Reshaping a minibinder against a phospholipase A

The surface covered by this binder was a stretch of beta sheet and an adjoining acidic loop on a phospholipase A from Thiolapillus sp. In the starting model, the third strand of the 68-residue minibinder lay along the target's last strand, joined to it by backbone hydrogen bonds. All structures here were predicted, and the effect of each mutation was judged by computation, not measured.

Target sequence: MRFYNDFEFLGMRNVLNDIGIVHQSNGRSGSLSRSWNRVYARFVFESGNLAFAVQPWYRIRENKKNDDNPDIEDYLGNFEFQGAYRWGAHEFGLMFRNNLDFDVNRGAAQLDWSFPIHGRLRGYVQWFNGYGESLIDYNENVNSFGVGVKLTDWL

Starting binder sequence: QTQIIAIRITFYDDDGDDDYVDEIVLLPRITIFPDGRVEYIFLIQFRRRKKLPPGVPSEGIFIEIDVQ

Predicted starting complex, target first:
């Protein structure tokens, strides 16, 4: 469900609000199997070339015997911040998660940068630190640097 | 939305215990957005992560499908 309004927060206009259900799984078996379901809300704000979103969620629990990753929230928390900034042809992104646990704090941050190379082809650079770079690695603390290319098209 | 892990190469220390392992990941990624936009990313990642407990093998090729 989506609706539009004229609400401002910290000088930024709230432009989109969304609620939905997401299922994520890795399709693996045994000790490598991961899955979870969430009801989420997403609040998007923008100001000029800057946009960010706050996406809290609530996990829909599975039966204890069928729960492949009962502790996933301890690593990924219950929300994600997403930021985007456009500077000319450059695009920057930020992702942030934190479990807000005062005793055993865990989180993640990702920085993205893309820039035009040729036509629709963009160069892409990414840095990730923390937990949950992928579902299989939800409980792994990683430091990852990536380089590559990005292409956007329409179906 | 679909996430695919194509190839992962993990380098374990054979000389003793080390808290970290280094990995190279070749990661093609396709994201299909609700509005019909499709984003293709081909990424080469250089990763460092904590070593898993003894007896946990290096992961091979994984295909992960996440449909919304």
């Amino acid at each position: 469900m989506r609706f539009y309004n004229d609400f401002e927060f910290l000088g930024m206009r709230n432009v989109l609000n969304d609620i939905g259900i997401v299922h994520q799984s890795n399709g693996r078996s045994g000790s490598l199997s991961r899955s979870w379901n969430r009801v989420y809300a997403r609040f998007v704000f923008e100001s000029g070339n800057l946009a960010f979103a706050v996406q809290p969620w609530y996990r829909i629990r599975e039966n204890k015997k069928n729960d492949d990753n009962p502790d996933i929230e301890d690593y990924l928390g219950n929300f994600e911040f997403q930021g985007a900034y456009r500077w000319g042809a450059h695009e920057f992104g930020l992702m942030f998660r934190n479990n807000l646990d005062f005793d055993v704090n865990r989180g993640a941050a990702q920085l993205d940068w893309s820039f035009p190379i040729h036509g629709r082809l963009r160069g892409y650079v990414q840095w990730f630190n923390g937990y949950g770079e992928s579902l299989i690695d939800y409980n792994e603390n990683v430091n990852s640097f990536g380089v590559g290319v990005k292409l956007t098209d329409w179906l | 939305q679909t996430q695919i892990i194509a190839i992962r190469i993990t380098f374990y220390d054979d000389d003793g215990d080390d808290d970290y392992v280094d990995e190279i990941v070749l990661l093609p990624r396709i994201t299909i957005f609700p509005d019909g936009r499709v984003e293709y990313i081909f990424l080469i990642q250089f990763r460092r992560r904590k070593k898993l407990p003894p007896g946990v093998p290096s992961e091979g090729i994984f295909i992960e499908i996440d449909v919304q």

Round 1 changed the binder's Q to Y at position 3 and Q to W at position 68, and predicted binding stayed about the same. Neither glutamine had a steady contact with the target. Y3 made none either, while W68, at the end of the fourth strand, rested against target Q24. The added contact brought no evident benefit, and the starting design remained the current lead.

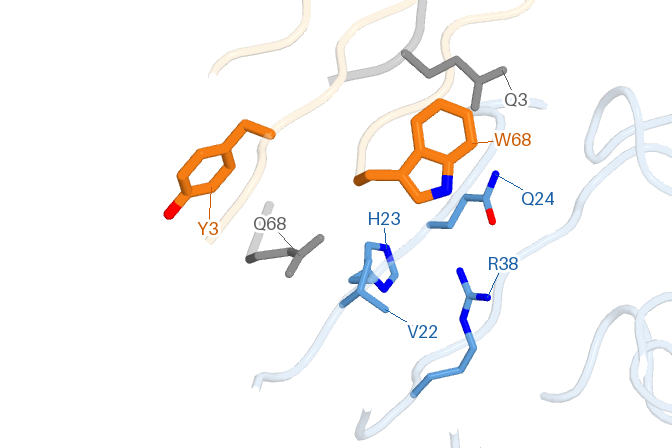
Q68W and Q3Y near target V22, H23, Q24 and R38, with old side chains in gray, new ones in orange and target residues in blue. These views use one predicted model apiece and draw its polar contacts as dashes; a bond that most other predictions lack is treated as absent in the text.

Round 2 combined I to N at position 44, R to L at position 47 and R to N at position 49, giving a poorer predicted binder. In the third strand, I44 had paired through its backbone with target V147, R47 had formed salt bridges with target E133 and D137, and R49 had touched target V142. The variant could not be placed reliably and was dropped. Removing positive charge beside the acidic loop may have hurt, as may asparagine's weak preference for strands.

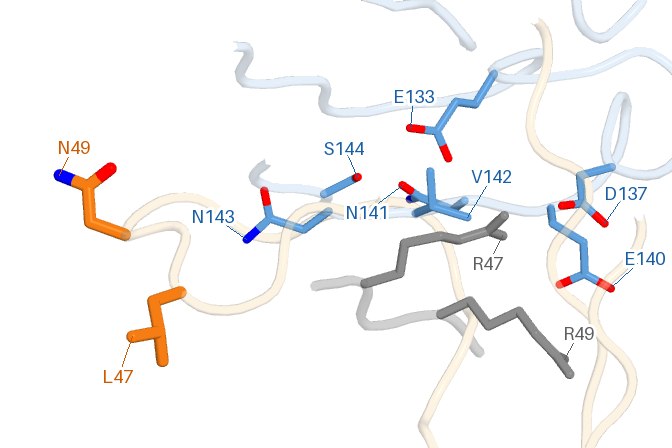
R47L and R49N laid onto the earlier pose, near target E133, D137, V142 and S144.

In round 3, E to N at position 59 and F to Y at position 62 left predicted binding roughly unchanged. Neither E59, in a loop, nor F62, in the fourth strand, had engaged the target consistently. The variant's placement was too uncertain to interpret, and it was set aside.

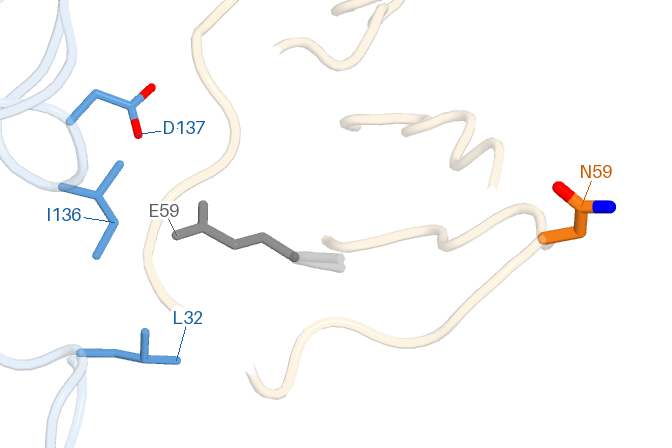
E59N laid onto the earlier pose, near target L32, I136 and D137.

Round 4 tried F to Y at position 62 alone, producing neither a better nor a poorer predicted binder. Neither ring made a steady target contact, so the extra hydroxyl apparently had no partner there. The current lead stood.

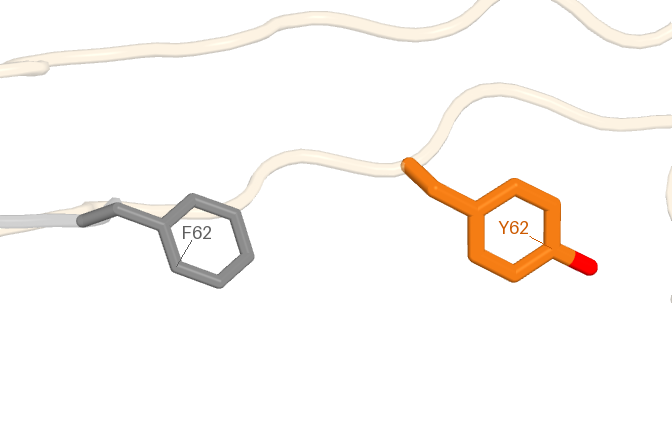
F62Y, with no target residue close enough to draw.

Round 5 changed T to I at position 10 and Q to E at position 45, and the result was a better predicted binder. Position 10, in the first strand, stayed out of the interface. Q45 had hydrogen-bonded to target Q126 and E133. E45 kept the first bond and packed against target G146, but placed a negative charge near E133, normally a drawback. Binder F62 also gained contact with target I136. Extra packing or isoleucine's preference for strands may have helped, though neither mutation could be credited alone. Both were carried forward.

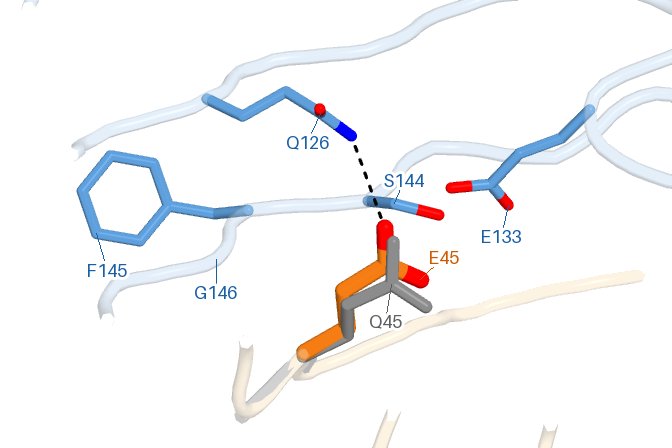
Q45E among target Q126, E133, S144, F145 and G146.

With R to S at position 48 and E to I at position 64, round 6 yielded a far poorer predicted binder. R48 had paired with target N143 through its backbone. E64, in the fourth strand, had hydrogen-bonded to target S134 and the backbone of I136, which an isoleucine side chain cannot do. That loss was a plausible cause, but no dependable pose emerged to check it. Both mutations were discarded.

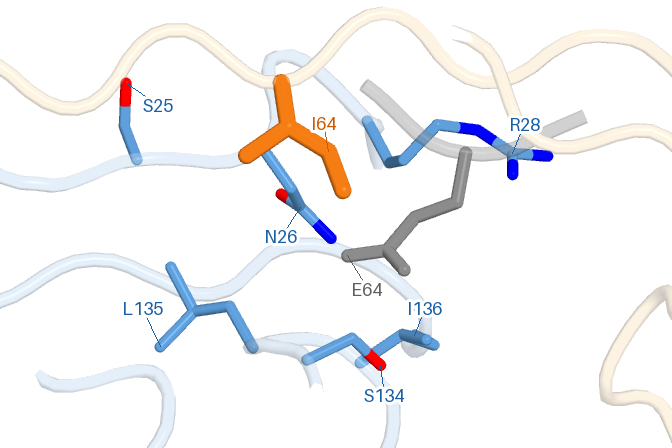
E64I laid onto the earlier pose, near target N26, S134, L135 and I136.

Round 7 introduced A to T at position 6 and Y to E at position 20, making a better predicted binder. Neither site, in the first and second strands, had a steady target contact before or after. Elsewhere, binder P53 met target I136, E64 hydrogen-bonded to target N26, and I65 paired with the backbone of N26. The effect was presumably indirect, perhaps a change in how the fourth strand sat. This became the current lead.

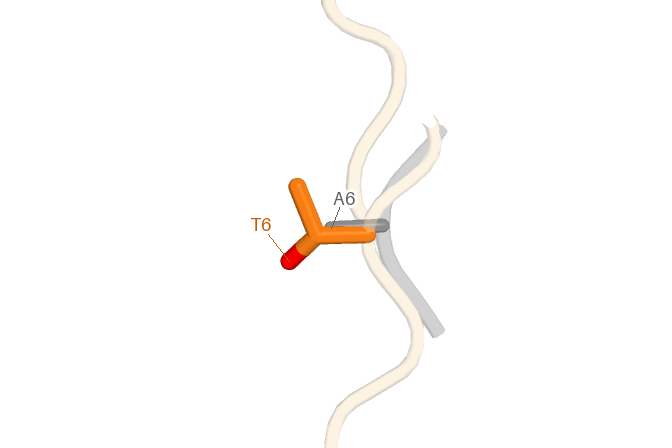
A6T, with no target residue close enough to draw.

In round 8, F to V at position 46 and R to V at position 49 made little difference to predicted binding. V46 preserved the backbone pairing with target F145 and packed against that residue. V49 gave up a salt bridge to target D137 but touched target E140 and V142. Valine suits strands, and the gains may have offset the loss. The pair was not kept.

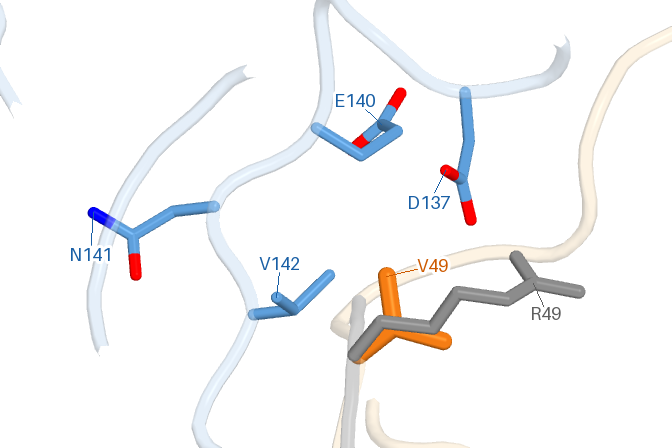
R49V near target D137, E140, N141 and V142.

A better predicted binder came from round 9, which changed E to D at position 23. This second-strand residue made no steady target contact in either form. Binder R47 exchanged its salt bridge to target E133 for a hydrogen bond to S134 and packing on V142, E64 bonded to the backbone of target L135, and P53 left target I136. The contacts did not explain how the shorter side chain brought this about. D23 was retained.

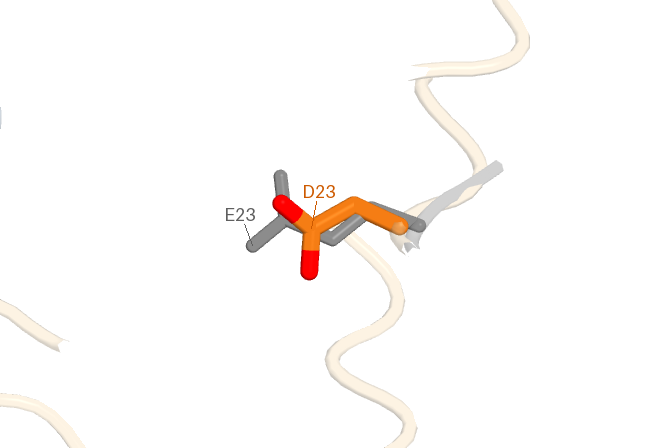
E23D, with no target residue close enough to draw.

Round 10 changed E to S at position 39 and E to D at position 64, and the variant was a much poorer predicted binder. E39, in the third strand, had formed a salt bridge with target K150, whereas S39 only grazed the target. D64 still touched target I136 but lost glutamate's hydrogen bonds to the backbone of L135 and I136, and binder I65 came unpaired from target N26. Aspartate has the same charge with one carbon less, so reach may have mattered, although the lost salt bridge could equally have been responsible. Neither mutation was kept.

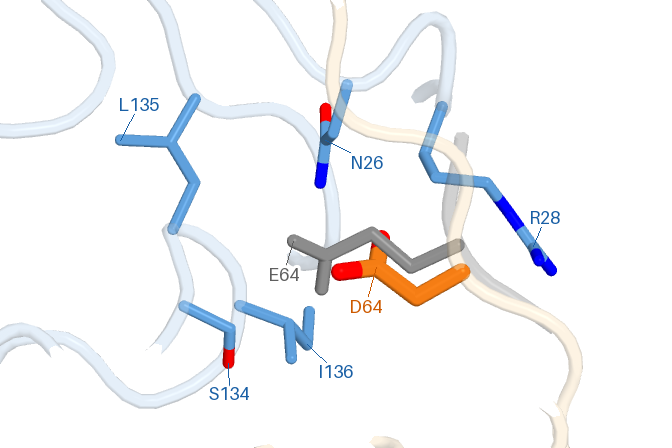
E64D near target N26, R28, S134, L135 and I136.

Round 11 brought P to T at position 28, F to Y at position 42 and G to N at position 55, which together made a better predicted binder. T28, in the second strand, stayed off the interface, and Y42 added packing to the existing backbone bond with target V149. The loop residue G55 had merely brushed target L32. N55 packed against target I136 and hydrogen-bonded to its backbone and to D137 and N139, a good use of an amide that can both donate and accept. Binder Y12 also reached target D137. N55 offered the most visible explanation but was not tested alone. All three entered the current lead.

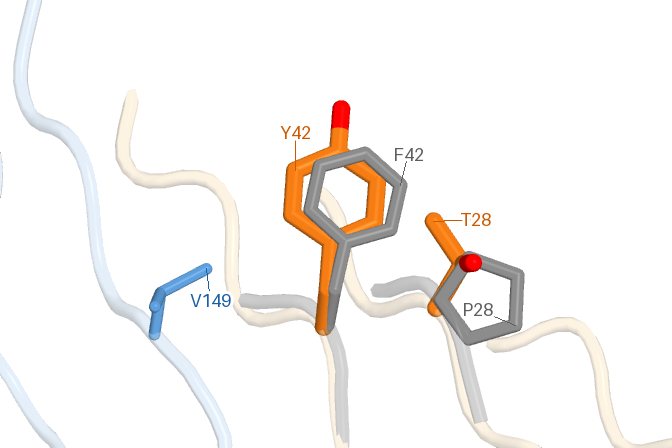
F42Y and P28T, with target V149 drawn.

Round 12, Y to R at position 42, gave a comparable predicted binder. Arginine kept the backbone bond to target V149 and lost the side-chain packing, suggesting that the strand pairing mattered more here than the ring. Y42 stayed.

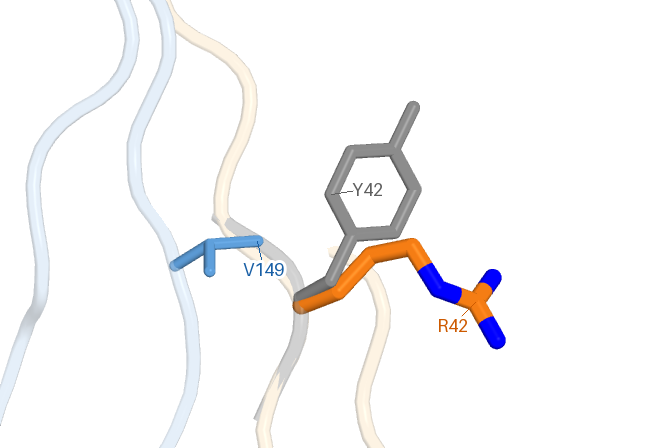
Y42R beside target V149.

Changing R to H at position 47 in round 13 produced a poorer predicted binder. Histidine still packed against target V142 and S144 and hydrogen-bonded to E133, but the salt bridge to D137 disappeared, as did binder Y12's contacts with that aspartate. A shorter, mostly neutral side chain seemed a weak substitute beside the acidic loop, and R47 was kept.

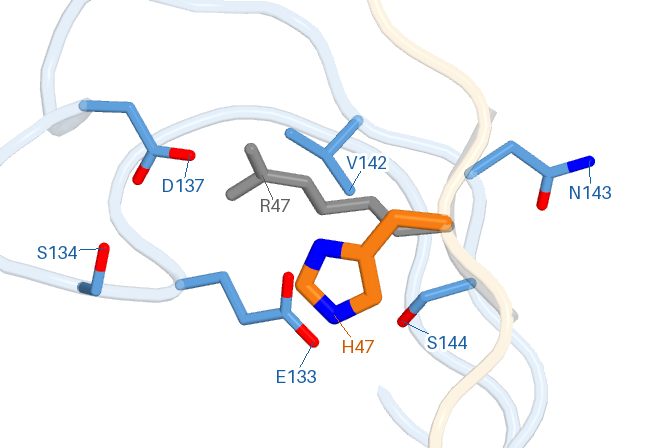
R47H among target E133, S134, D137, V142 and S144.

Round 14 changed R to Y at position 37, and a poorer predicted binder resulted. Both residues, near the start of the third strand, packed against target T152 and W154, so local contacts did not explain the decline. Farther off, binder Y12 lost target D137 and E64 stopped packing on target L135, hinting at a shifted pose. The current lead was unchanged.

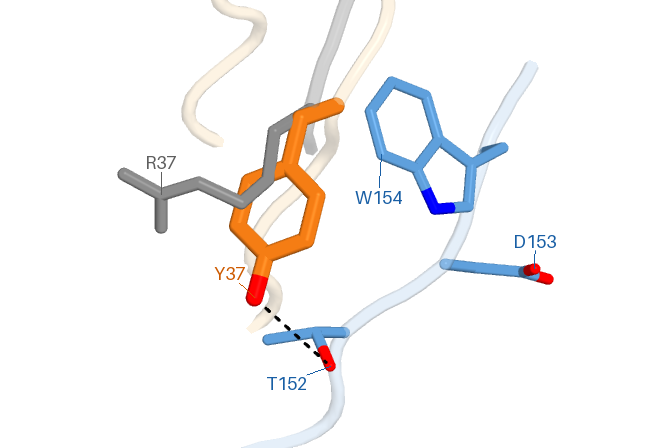
R37Y beside target T152, D153 and W154.

In round 15, D to P at position 35 and Q to N at position 68 made a far poorer predicted binder. Proline, in the loop before the third strand, lost aspartate's contact with target W154. N68 still touched target Q24 but lacked the hydrogen bond that Q68 had by then formed with target R38. Binder E64 also let go of target L135, and I65 of target N26. A stiffened loop, a shortened amide or both may have disturbed the fit. The variant was dropped.

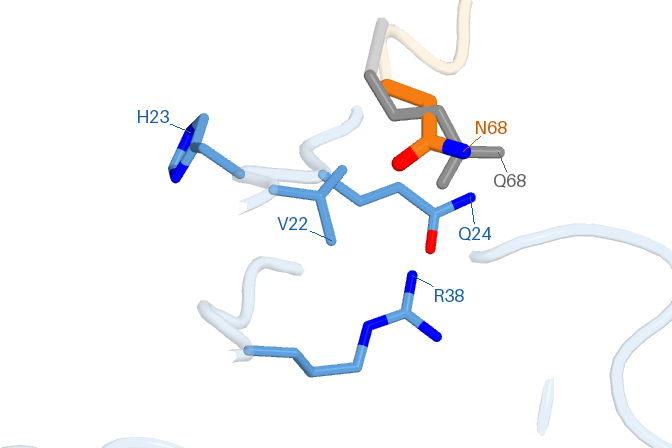
Q68N near target V22, H23, Q24 and R38.

Round 16 paired E to M at position 45 with R to Q at position 48, leaving predicted binding much as it was. M45 packed against target G146, giving up the hydrogen bond to Q126 but also removing the like charge near E133, perhaps an even trade. Q48 kept the backbone bond to target N143, which needs no particular side chain. Neither was adopted.

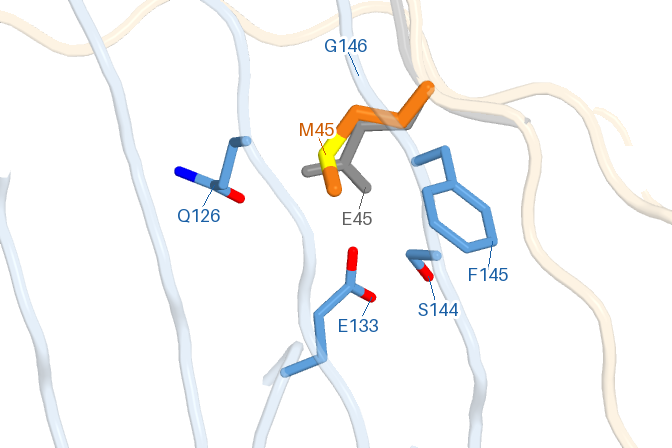
E45M among target Q126, E133, S144, F145 and G146.

Round 17 changed R to Y at position 47 and gave a much poorer predicted binder. Tyrosine preserved the packing on target V142 and S144 but could not form the salt bridge to D137. Binder E64 and I65 also lost hydrogen bonds to target L135 and N26. As with histidine, packing apparently could not replace the charge, and the mutation was rejected.

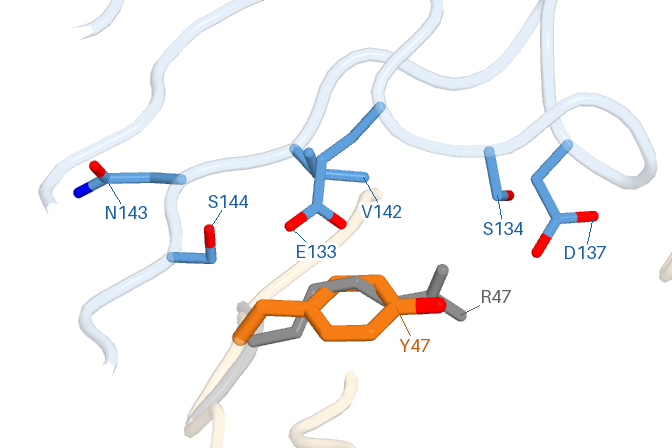
R47Y among target E133, S134, D137, V142 and S144.

The best design was therefore the one from round 11, a far better predicted binder than the start, with a confidently modelled interface. It carried T6, I10, E20, D23, T28, Y42, E45 and N55.

Final binder sequence: QTQIITIRIIFYDDDGDDDEVDDIVLLTRITIFPDGRVEYIYLIEFRRRKKLPPNVPSEGIFIEIDVQ

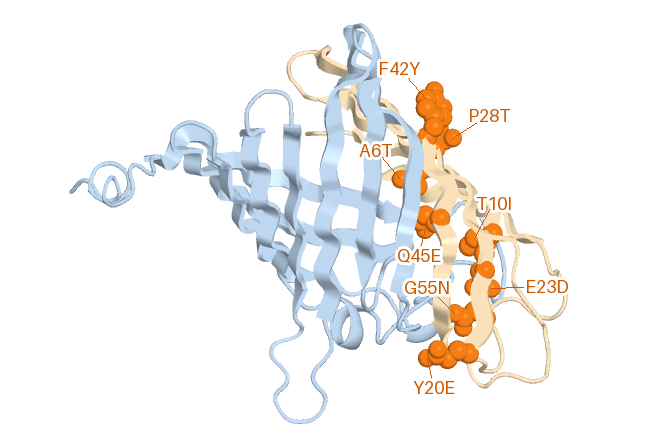
The final complex, with the target in pale blue, the binder in pale orange and side chains that differ from the start as orange spheres.

For this target, the predictions favored a binder that paired with two strand edges, using positions 36 to 48 along target L155 to N143, and positions 65 and 67 along target N26 and S25. Backbone-paired positions 42, 46 and 48 tolerated quite different side chains, as did position 45, while nonpolar I41 and L43 covered target Y124.

The clearest side-chain preference was arginine at position 47, facing target D137, with arginine also preferred to tyrosine at 37. Evidence from combined mutations supported glutamate at 64 to reach the target's loop backbone, glutamate at 39 opposite target K150, and asparagine at 55 to hydrogen-bond with the acidic loop. The predictions argued against neutral replacements at 47 and, less certainly, against shortening the side chains at 39, 64 or 68, making 64 nonpolar, or placing proline at 35.